The target is a putative Se/S carrier protein-like domain-containing protein from Bacillota.

Target sequence: MSSILAVFRSRAQTLDYVMRLKSNGINAAAVSTPREANVGCGLSAKIGTYDLARARNVLAYCNRSAFVGFFRVENNCGRTYVYPV

Starting antibody Fv, numbered sequentially along each chain: VH: QVQLVESGGGVVQPGRSLRLSCAASGFTFSDYFMHWVRQAPGKGLEWVAVIFLSPSNRYSVDSVKGRFTISRDNSKNTLFLQMNSLRAEDTAVYYCAKDDFYGGKSSSLDVWGQGTTVTVSS VL: QSVLTQPPSVSAAPGQKVTISCSGSSSLTDIDGFSWYQQLPGTAPKLLIYDDSKRASGIPDRFSGSKSGTSTTLGITGLQTGDEADYYCGTLNLSTLAFVFGGGTKLTVL

Predicted complex (target, then binder):
């Protein structure tokens, strides 16, 4: 199972982005940032992999001064793997 | 020095409207969530509304939904609460509060104004 | 109704310790960190504790906070008559994205 995280160094920017995603009809949630991401503020926006292109467009309308990047997260055999996308 | 100063309170009859203002200084206003919190006489704190970084992202408590609108003007460092269709139960001291949610900190209301009093008298 | 439950009042003598509990409902699994607020009579609330256990600037170390699951506790040692106030816990509910306060606890220093 995989998902996309948008990672910020600001919890406020993360939550603002989650709310903006939701208002644009994207199924998004705020989740704890996995340790494997090695950056950020401990809170990330989780979205489905099919929504990445739309999620990039939504980000353009948000404060993104603390934005780190989008990451793909995979859980495999009890381990979490995180890849920049 | 970080400072929040509320204004616009007063005595009004039920069904009337008021607009509260909160002037902010000493911090980068547009980087922070802002809240209104109220306290009826002799009662506890009741969260009323939050506005996020994007001015269209806002939430309010159900009891004021459809009647109160929180807004912000980032160019003037000012937070607003438009209160329509006021009721006796809206009588309270209204505080504006800064959410210290920047960086890695959890949400907390680190700076409060001294409050402005709204009295809705029938 | 508040999802954060506090006792309505607590009391202790000067110099003693009190704790004030704040219990989240069992459905409250997605919260940001807890904060605590002091409201002296006739004044605006003041932040005491953020991130469950960190003291706000200027808050003496006799104020402490801790967390266990969806519950938090404020501790005050060396009680002074000036500590007589109402105390509120608060947190951001990450499921609703709304901030919530406990019902408040009146501390009396006898």
């Amino acid at each position: 199972m995989s998902s996309i995280l948008a990672v910020f160094r600001s919890r406020a920017q993360t939550l603002d982005y989650v709310m903006r995603l939701k208002s644009n009809g994207i199924n998004a949630a705020a989740v704890s940032t996995p340790r494997e991401a090695n950056v950020g503020c401990g809170l990330s926006a989780k979205i489905g992999t099919y929504d990445l292109a739309r999620a990039r467009n939504v980000l353009a309308y948000c404060n993104r001064s603390a934005f780190v990047g989008f990451f793909r997260v995979e859980n495999n055999c009890g381990r979490t793997y995180v890849y920049p996308v | 020095q970080v400072q929040l100063v509320e204004s616009g309170g007063g005595v009004v009859q039920p069904g009337r409207s008021l607009r509260l203002s909160c002037a902010a200084s000493g911090f980068t206003f547009s980087d922070y969530f802002m809240h209104w919190v109220r306290q009826a006489p002799g009662k506890g704190l009741e969260w009323v509304a939050v506005i996020f970084l994007s001015p269209s992202n806002r939430y309010s408590v159900d009891s004021v939904k459809g009647r109160f609108t929180i807004s912000r003007d980032n160019s003037k460092n000012t937070l607003f609460l438009q209160m329509n269709s006021l009721r006796a139960e809206d009588t309270a001291v209204y505080y504006c509060a800064k959410d210290d949610f920047y960086g890695g900190k959890s949400s907390s209301l680190d700076v409060w104004g001294q409050g402005t009093t709204v009295t809705v008298s029938s | 109704q508040s999802v954060l439950t506090q006792p309505p009042s607590v009391s202790a003598a000067p110099g003693q310790k009190v704790t004030i509990s704040c219990s989240g409902s069992s459905s409250l699994t997605d919260i940001d960190g807890f904060s605590w607020y002091q409201q002296l009579p006739g004044t605006a609330p003041k932040l005491l504790i953020y991130d469950d256990s960190k003291r706000a600037s200027g808050i003496p170390d006799r104020f402490s906070g801790s967390k266990s699951g969806t519950s938090t506790t404020l501790g005050i040692t060396g009680l002074q008559t000036g500590d007589e106030a109402d105390y509120y816990c608060g947190t951001l509910n990450l499921s609703t994205l709304a901030f919530v306060f406990g019902g408040g606890t009146k501390l009396t220093v006898l």

All structures and binding outcomes described here come from computation rather than measurement.

## Round 1: Heavy 52, 102 and 103

In the presence of heavy F52→Y, Y102→L and G103→W, predicted binding appears diminished. In the starting design, heavy F52 rests against target L15, D16 and M19, heavy G103 grazes target R11 and C41, and heavy Y102 has no consistent partner. The variant cannot be placed reliably, and no single edit can be blamed. The starting design remains the running best.

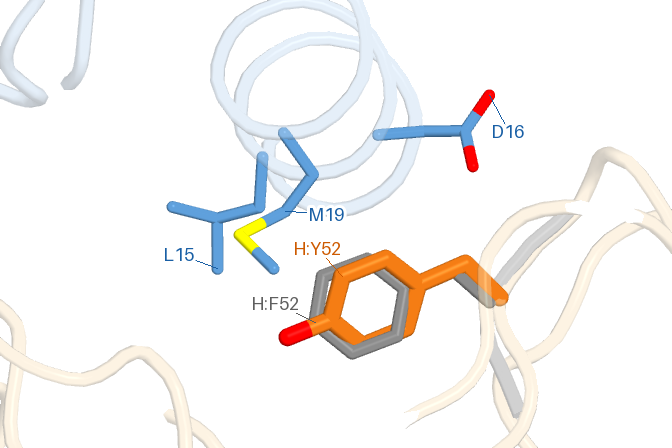
Heavy F52→Y beside target L15, D16 and M19, with the old side chain in gray, the new one in orange and target residues in blue. Only one of the repeated predictions is pictured each time, with dashes for its possible hydrogen bonds; only those that persist from model to model count as bonds in the text.

## Round 2: Heavy 33

For the binder carrying heavy F33→Y, the modelled association is disfavored relative to the running best. This CDR-H1 phenylalanine covers target A12 and L15, and with tyrosine no dependable binding mode emerges. The added hydroxyl may be costly to bury against these nonpolar helix residues.

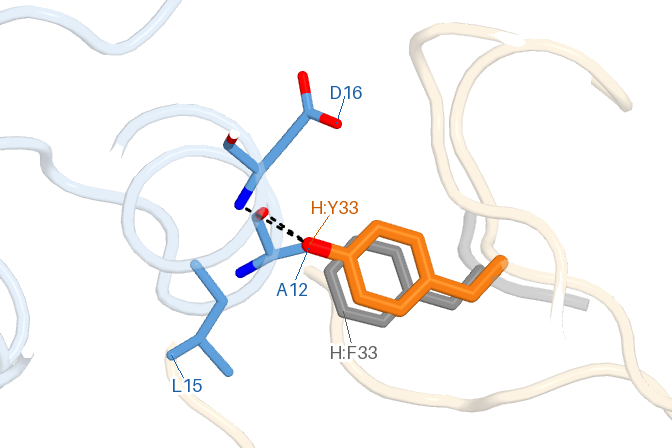
Heavy F33→Y with target A12, L15 and D16.

## Round 3: Light 32

The light D32→W mutant is expected to bind less avidly than the running best. The CDR-L1 aspartate forms a salt bridge with target R11, whereas the mutant's placement is uncertain. Tryptophan removes the complementary charge and adds bulk, either of which could account for the loss.

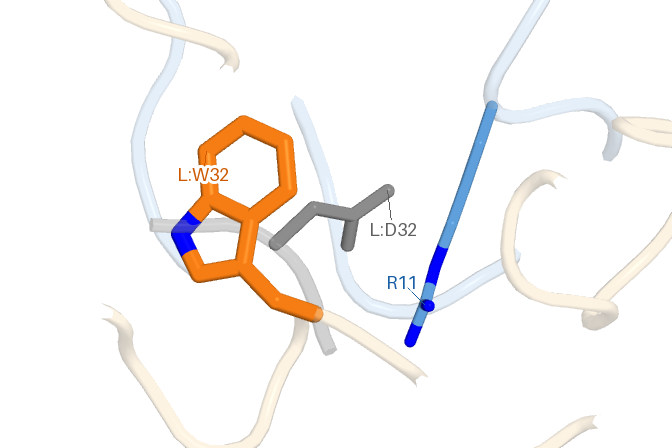
Light D32→W next to target R11.

## Round 4: Heavy 52

As for heavy F52→L, the binder ends up binding far better in the prediction. Leucine keeps this CDR-H2 position against target D16 and M19 but gives up target L15. Elsewhere, heavy L53 gains contact with target N63 and heavy Y102 with target S10, while heavy N57 loses target M19.

A smaller, nonaromatic side chain may let the surrounding loops settle more comfortably against the helix. The edit is carried forward in the new running best.

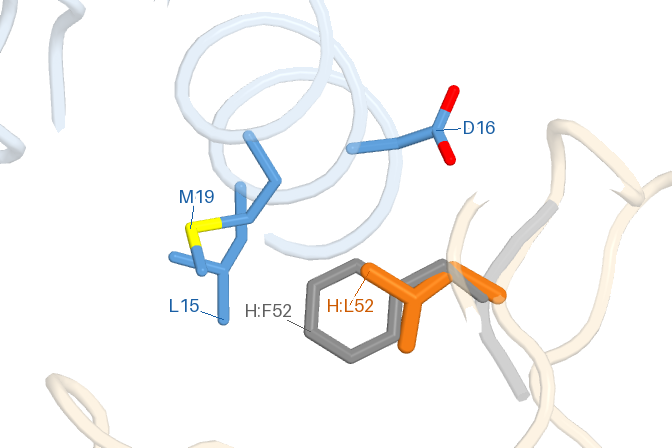
Heavy F52→L alongside target L15, D16 and M19.

## Round 5: Light 97

With light L97→E present, computed binding appears greatly diminished. The CDR-L3 leucine lies against target L15 and M19, and the glutamate variant has no trustworthy placement. A likely reason is the cost of stripping water from a carboxylate beside two hydrophobic side chains.

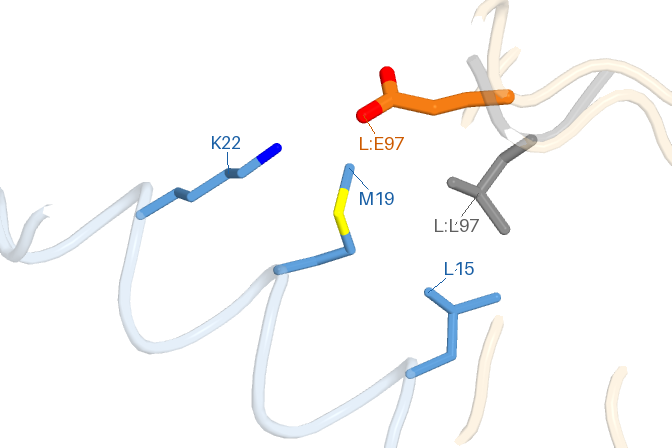
Light L97→E near target L15, M19 and K22, with the variant laid onto the earlier design's pose.

## Round 6: Heavy 104

For the binder carrying heavy G104→D, the predicted association is on par with the running best. The CDR-H3 glycine only skims target R9, R11 and C41. Aspartate makes fuller contact with target C41 but shows no salt bridge to either arginine, which may be why its charge brings no advantage. The running best keeps glycine.

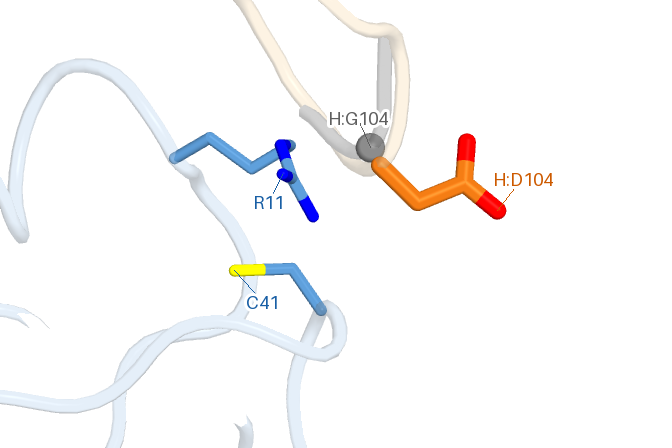
Heavy G104→D with target R11 and C41.

## Round 7: Heavy 54 and 103, light 32

The mutant combining heavy S54→R, heavy G103→R and light D32→N is predicted to bind far less avidly than the running best. Beforehand, heavy S54 hydrogen-bonds to target D16 and R20, heavy G103 shares a backbone hydrogen bond with target R11, and light D32 pairs with that arginine's charge. Afterward, no reliable complex emerges.

All three edits make the binder more positive near target arginines. Repulsion is therefore a plausible cause, though their contributions cannot be separated.

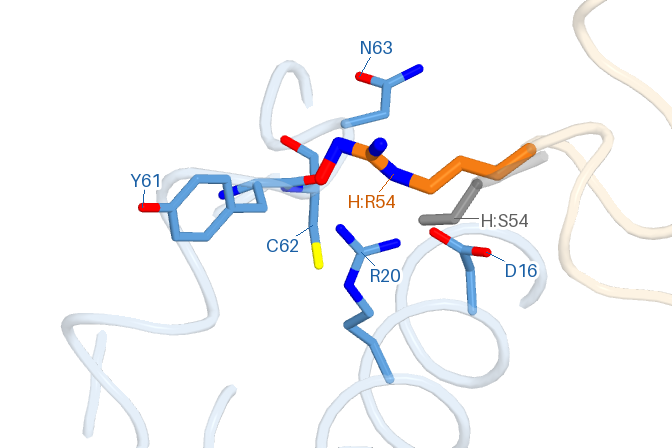
Heavy S54→R among target D16, R20, Y61, C62 and N63.

## Round 8: Heavy 54

As for heavy S54→W, the binder ends up with worse modelled binding. Its backbone still hydrogen-bonds to target D16, but the serine's side-chain bonds to target D16 and R20 give way to a ring resting on target R20 and Y61. Heavy D31 also loses its hydrogen bond to target N63, and heavy Y102 leaves target S10. The added surface apparently does not repay these losses.

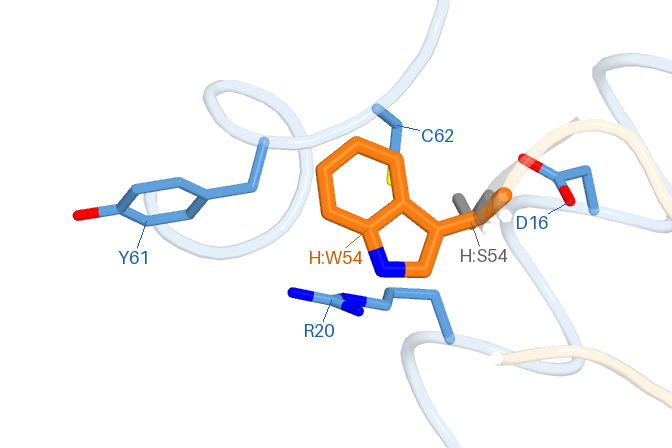
Heavy S54→W beside target D16, R20, Y61 and C62.

## Round 9: Heavy 104

In the presence of heavy G104→W, predicted binding appears essentially unaffected. Where glycine makes only glancing contacts, tryptophan spreads over target G40, C41 and G42 and adds a backbone hydrogen bond to target R11. These extra contacts do not explain the level outcome, though the position seems tolerant of very different side chains. The edit is not kept.

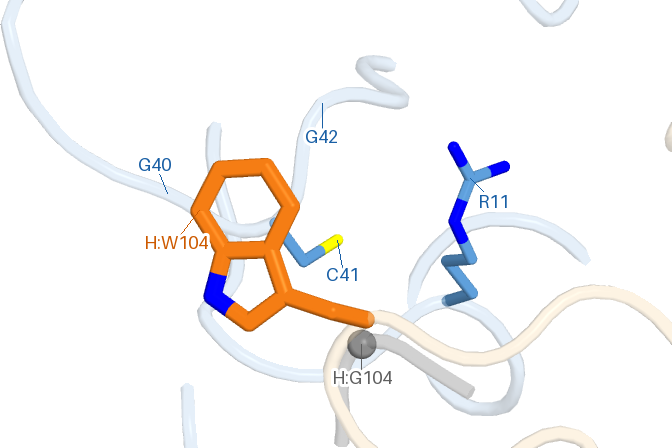
Heavy G104→W with target R11, G40, C41 and G42.

## Round 10: Heavy 53

For the binder carrying heavy L53→V, the computed association is strongly disfavored relative to the running best. Leucine reaches target A12, Q13, D16 and N63, and its backbone hydrogen-bonds to target D16. Valine retains only the packing against that aspartate. The links from heavy D31 to target N63 and heavy Y102 to target S10 also disappear.

Valine is shorter and branches closer to the backbone, so reach and shape probably matter here beyond hydrophobicity alone.

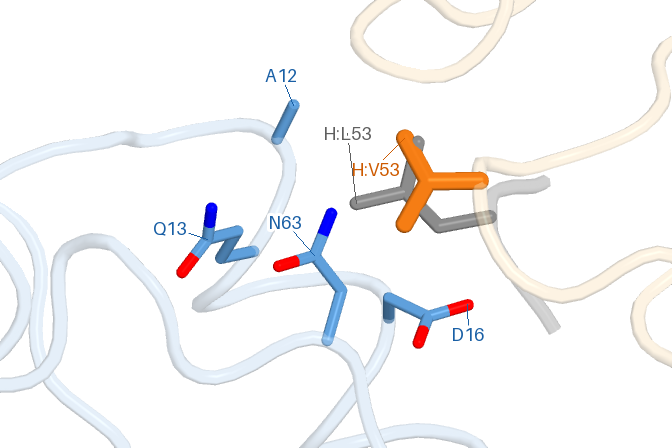
Heavy L53→V among target A12, Q13, D16 and N63.

## Round 11: Heavy 54 and 101, light 95

The mutant with heavy S54→E, heavy F101→I and light S95→L is expected to bind much as the running best does. Heavy E54 trades serine's side-chain hydrogen bonds for packing and a salt bridge with target R20. Heavy I101 stays against target R11 and A12 but lacks phenylalanine's contact with target L15 and its backbone bond to target A12. Light L95 brushes target M19, as serine does, and also target K22.

Heavy D31 and Y102 again lose their contacts. Gains and losses may cancel, and none of the edits is kept.

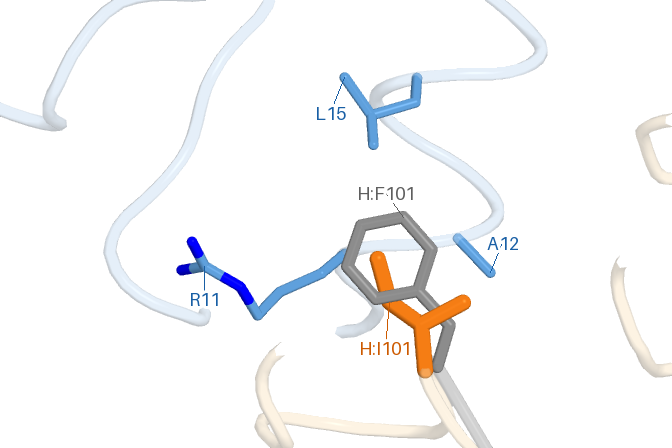
Heavy F101→I beside target R11, A12 and L15.

## Round 12: Heavy 57 and 104, light 95

As for heavy N57→L, heavy G104→D and light S95→K, the binder ends up binding better in the model. Heavy 57 exchanges its hydrogen bonds to target D16 for packing along target D16, M19 and R20. Heavy D104 again sits against target C41, and light K95, like serine, only skims target M19.

The leucine's nonpolar coverage of the helix is a plausible contributor, since heavy G104→D alone changes little in round 6, but no variant isolates it. All three edits enter the running best.

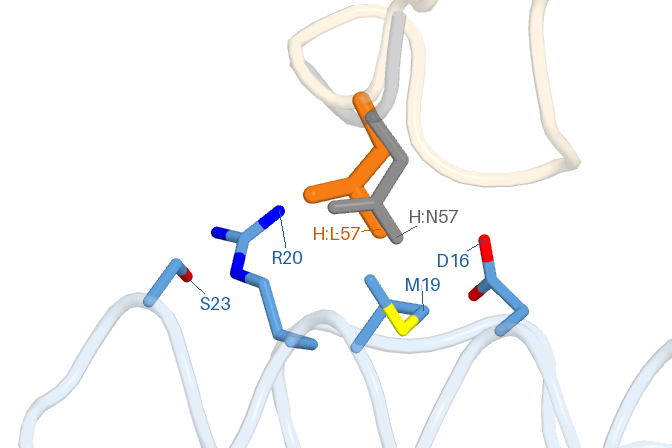
Heavy N57→L with target D16, M19, R20 and S23.

## Round 13: Heavy 53, 59 and 104

In the presence of heavy L53→S, Y59→N and D104→W, predicted binding appears sharply diminished. In the running best, heavy L53 spans target A12, Q13, D16 and N63, heavy Y59 leans on target M19, and heavy D104 meets target C41. The variant's position on the target is unresolved.

Replacing two packing side chains with small polar ones probably does the damage, consistent with round 10, although the edits are not tested separately on this design.

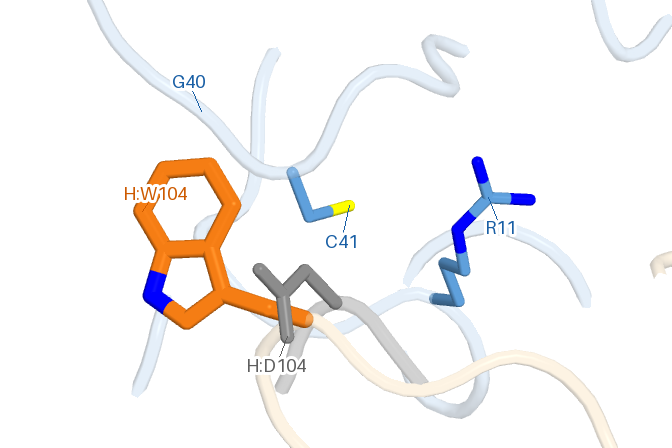
Heavy D104→W near target R11, G40 and C41.

## Round 14: Light 97

For the binder carrying light L97→A, the modelled association is favored over the running best. Alanine only just reaches target L15 and M19, which leucine contacts fully. Meanwhile, light L94 comes against target L43 and the backbone of light K95 hydrogen-bonds to target K22, while heavy S30 loses a backbone bond to target N63.

Trimming the side chain may let CDR-L3 settle closer without introducing the charge tried in round 5. The edit is carried forward.

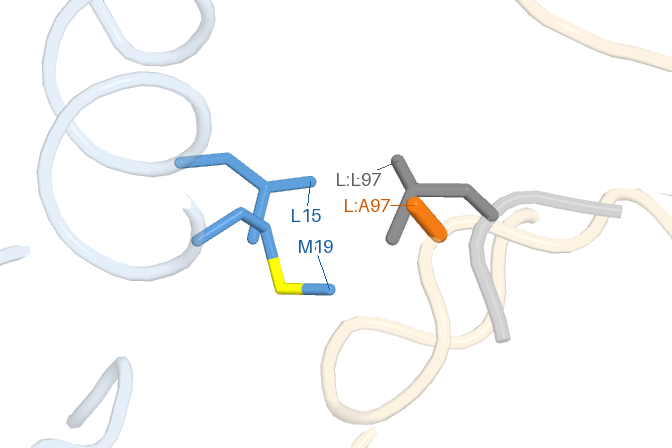
Light L97→A beside target L15 and M19.

## Round 15: Heavy 103 and 104, light 95

The mutant with heavy G103→W, heavy D104→W and light K95→E is predicted to bind about as avidly as the running best. Heavy W103 preserves the backbone bond to target R11 and adds contact with target R9. Heavy W104 only grazes target R11 and C41, loosening aspartate's contact with the latter. Light E95 keeps the backbone bond to target K22 and adds a salt bridge, but heavy S54 loses its bond to target R20. These changes may offset one another, and the running best stands.

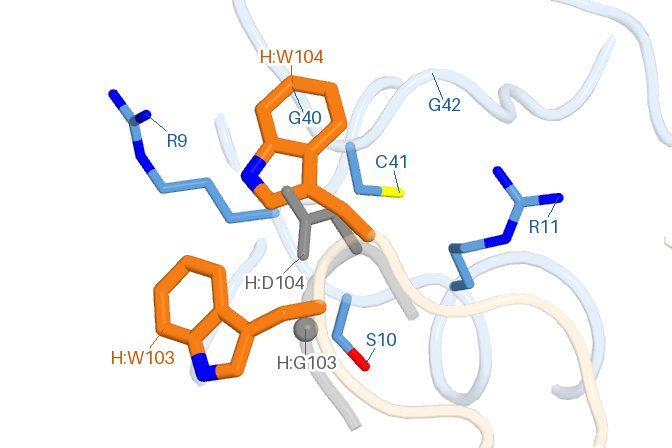
Heavy G103→W and D104→W with target R9, S10, R11, G40, C41 and G42.

## Round 16: Heavy 54 and 57, light 32

As for heavy S54→W, heavy L57→K and light D32→E, the binder ends up with far worse computed binding. Heavy 54 exchanges its bonds to target D16 and R20 for a backbone bond to target N63. Heavy 57 keeps target R20 but loses target D16 and M19. Light E32 fails to maintain the salt bridge to target R11 despite its unchanged charge, and heavy G103 and D104 lose target R11 and C41, respectively. Such widespread losses suggest that the whole binder shifts, with no one edit demonstrably responsible.

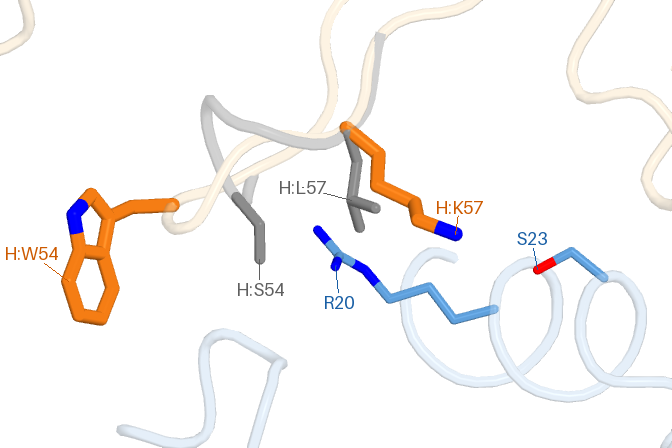
Heavy L57→K and S54→W near target R20 and S23, with the old binder laid onto the new pose.

## The resulting design and the target's preferences

The overall best is the design from round 14, carrying heavy F52→L, N57→L and G104→D with light S95→K and L97→A. It is predicted to bind far better than the start, and its interface is modelled with confidence.

Final sequence: VH: QVQLVESGGGVVQPGRSLRLSCAASGFTFSDYFMHWVRQAPGKGLEWVAVILLSPSLRYSVDSVKGRFTISRDNSKNTLFLQMNSLRAEDTAVYYCAKDDFYGDKSSSLDVWGQGTTVTVSS VL: QSVLTQPPSVSAAPGQKVTISCSGSSSLTDIDGFSWYQQLPGTAPKLLIYDDSKRASGIPDRFSGSKSGTSTTLGITGLQTGDEADYYCGTLNLKTAAFVFGGGTKLTVL

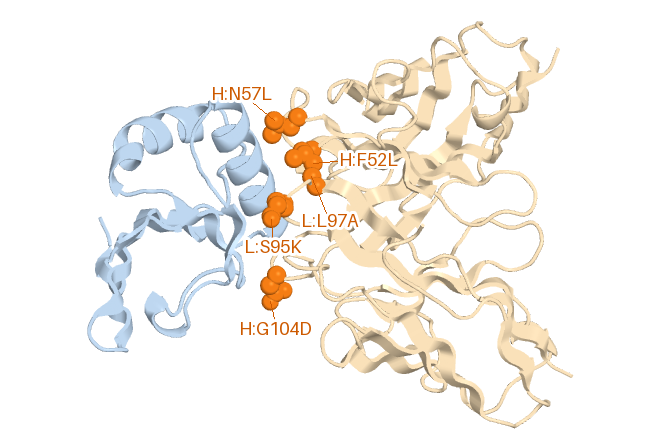
The whole final complex, with the target in pale blue, the binder in pale orange and side chains that differ from the start as orange spheres.

The predictions favor a closely fitted nonpolar surface along the target helix bearing A12, L15, D16 and M19. Leucines at heavy 52, 53 and 57 supply much of it, with the clearest evidence for the first two. Aromatic heavy F33, Y59 and F101 complete the cover, while a small alanine at light 97 appears to help light L94 reach target L43.

Around this core, they favor aspartate at light 32 opposite target R11, a backbone bond from heavy 103 to the same residue, and serine at heavy 54 for target D16 and R20, with glutamate tolerated in one combination. Heavy 104 and light 95 seem permissive, and extra contacts there bring no clear gain.

The predictions argue against aromatic bulk at heavy 52 or 54, a shorter side chain at heavy 53, a hydroxyl on the ring at heavy 33 and an acid at light 97. They also discourage replacing light D32 and, on the evidence of combined edits only, adding positive charge near target R11 and R20.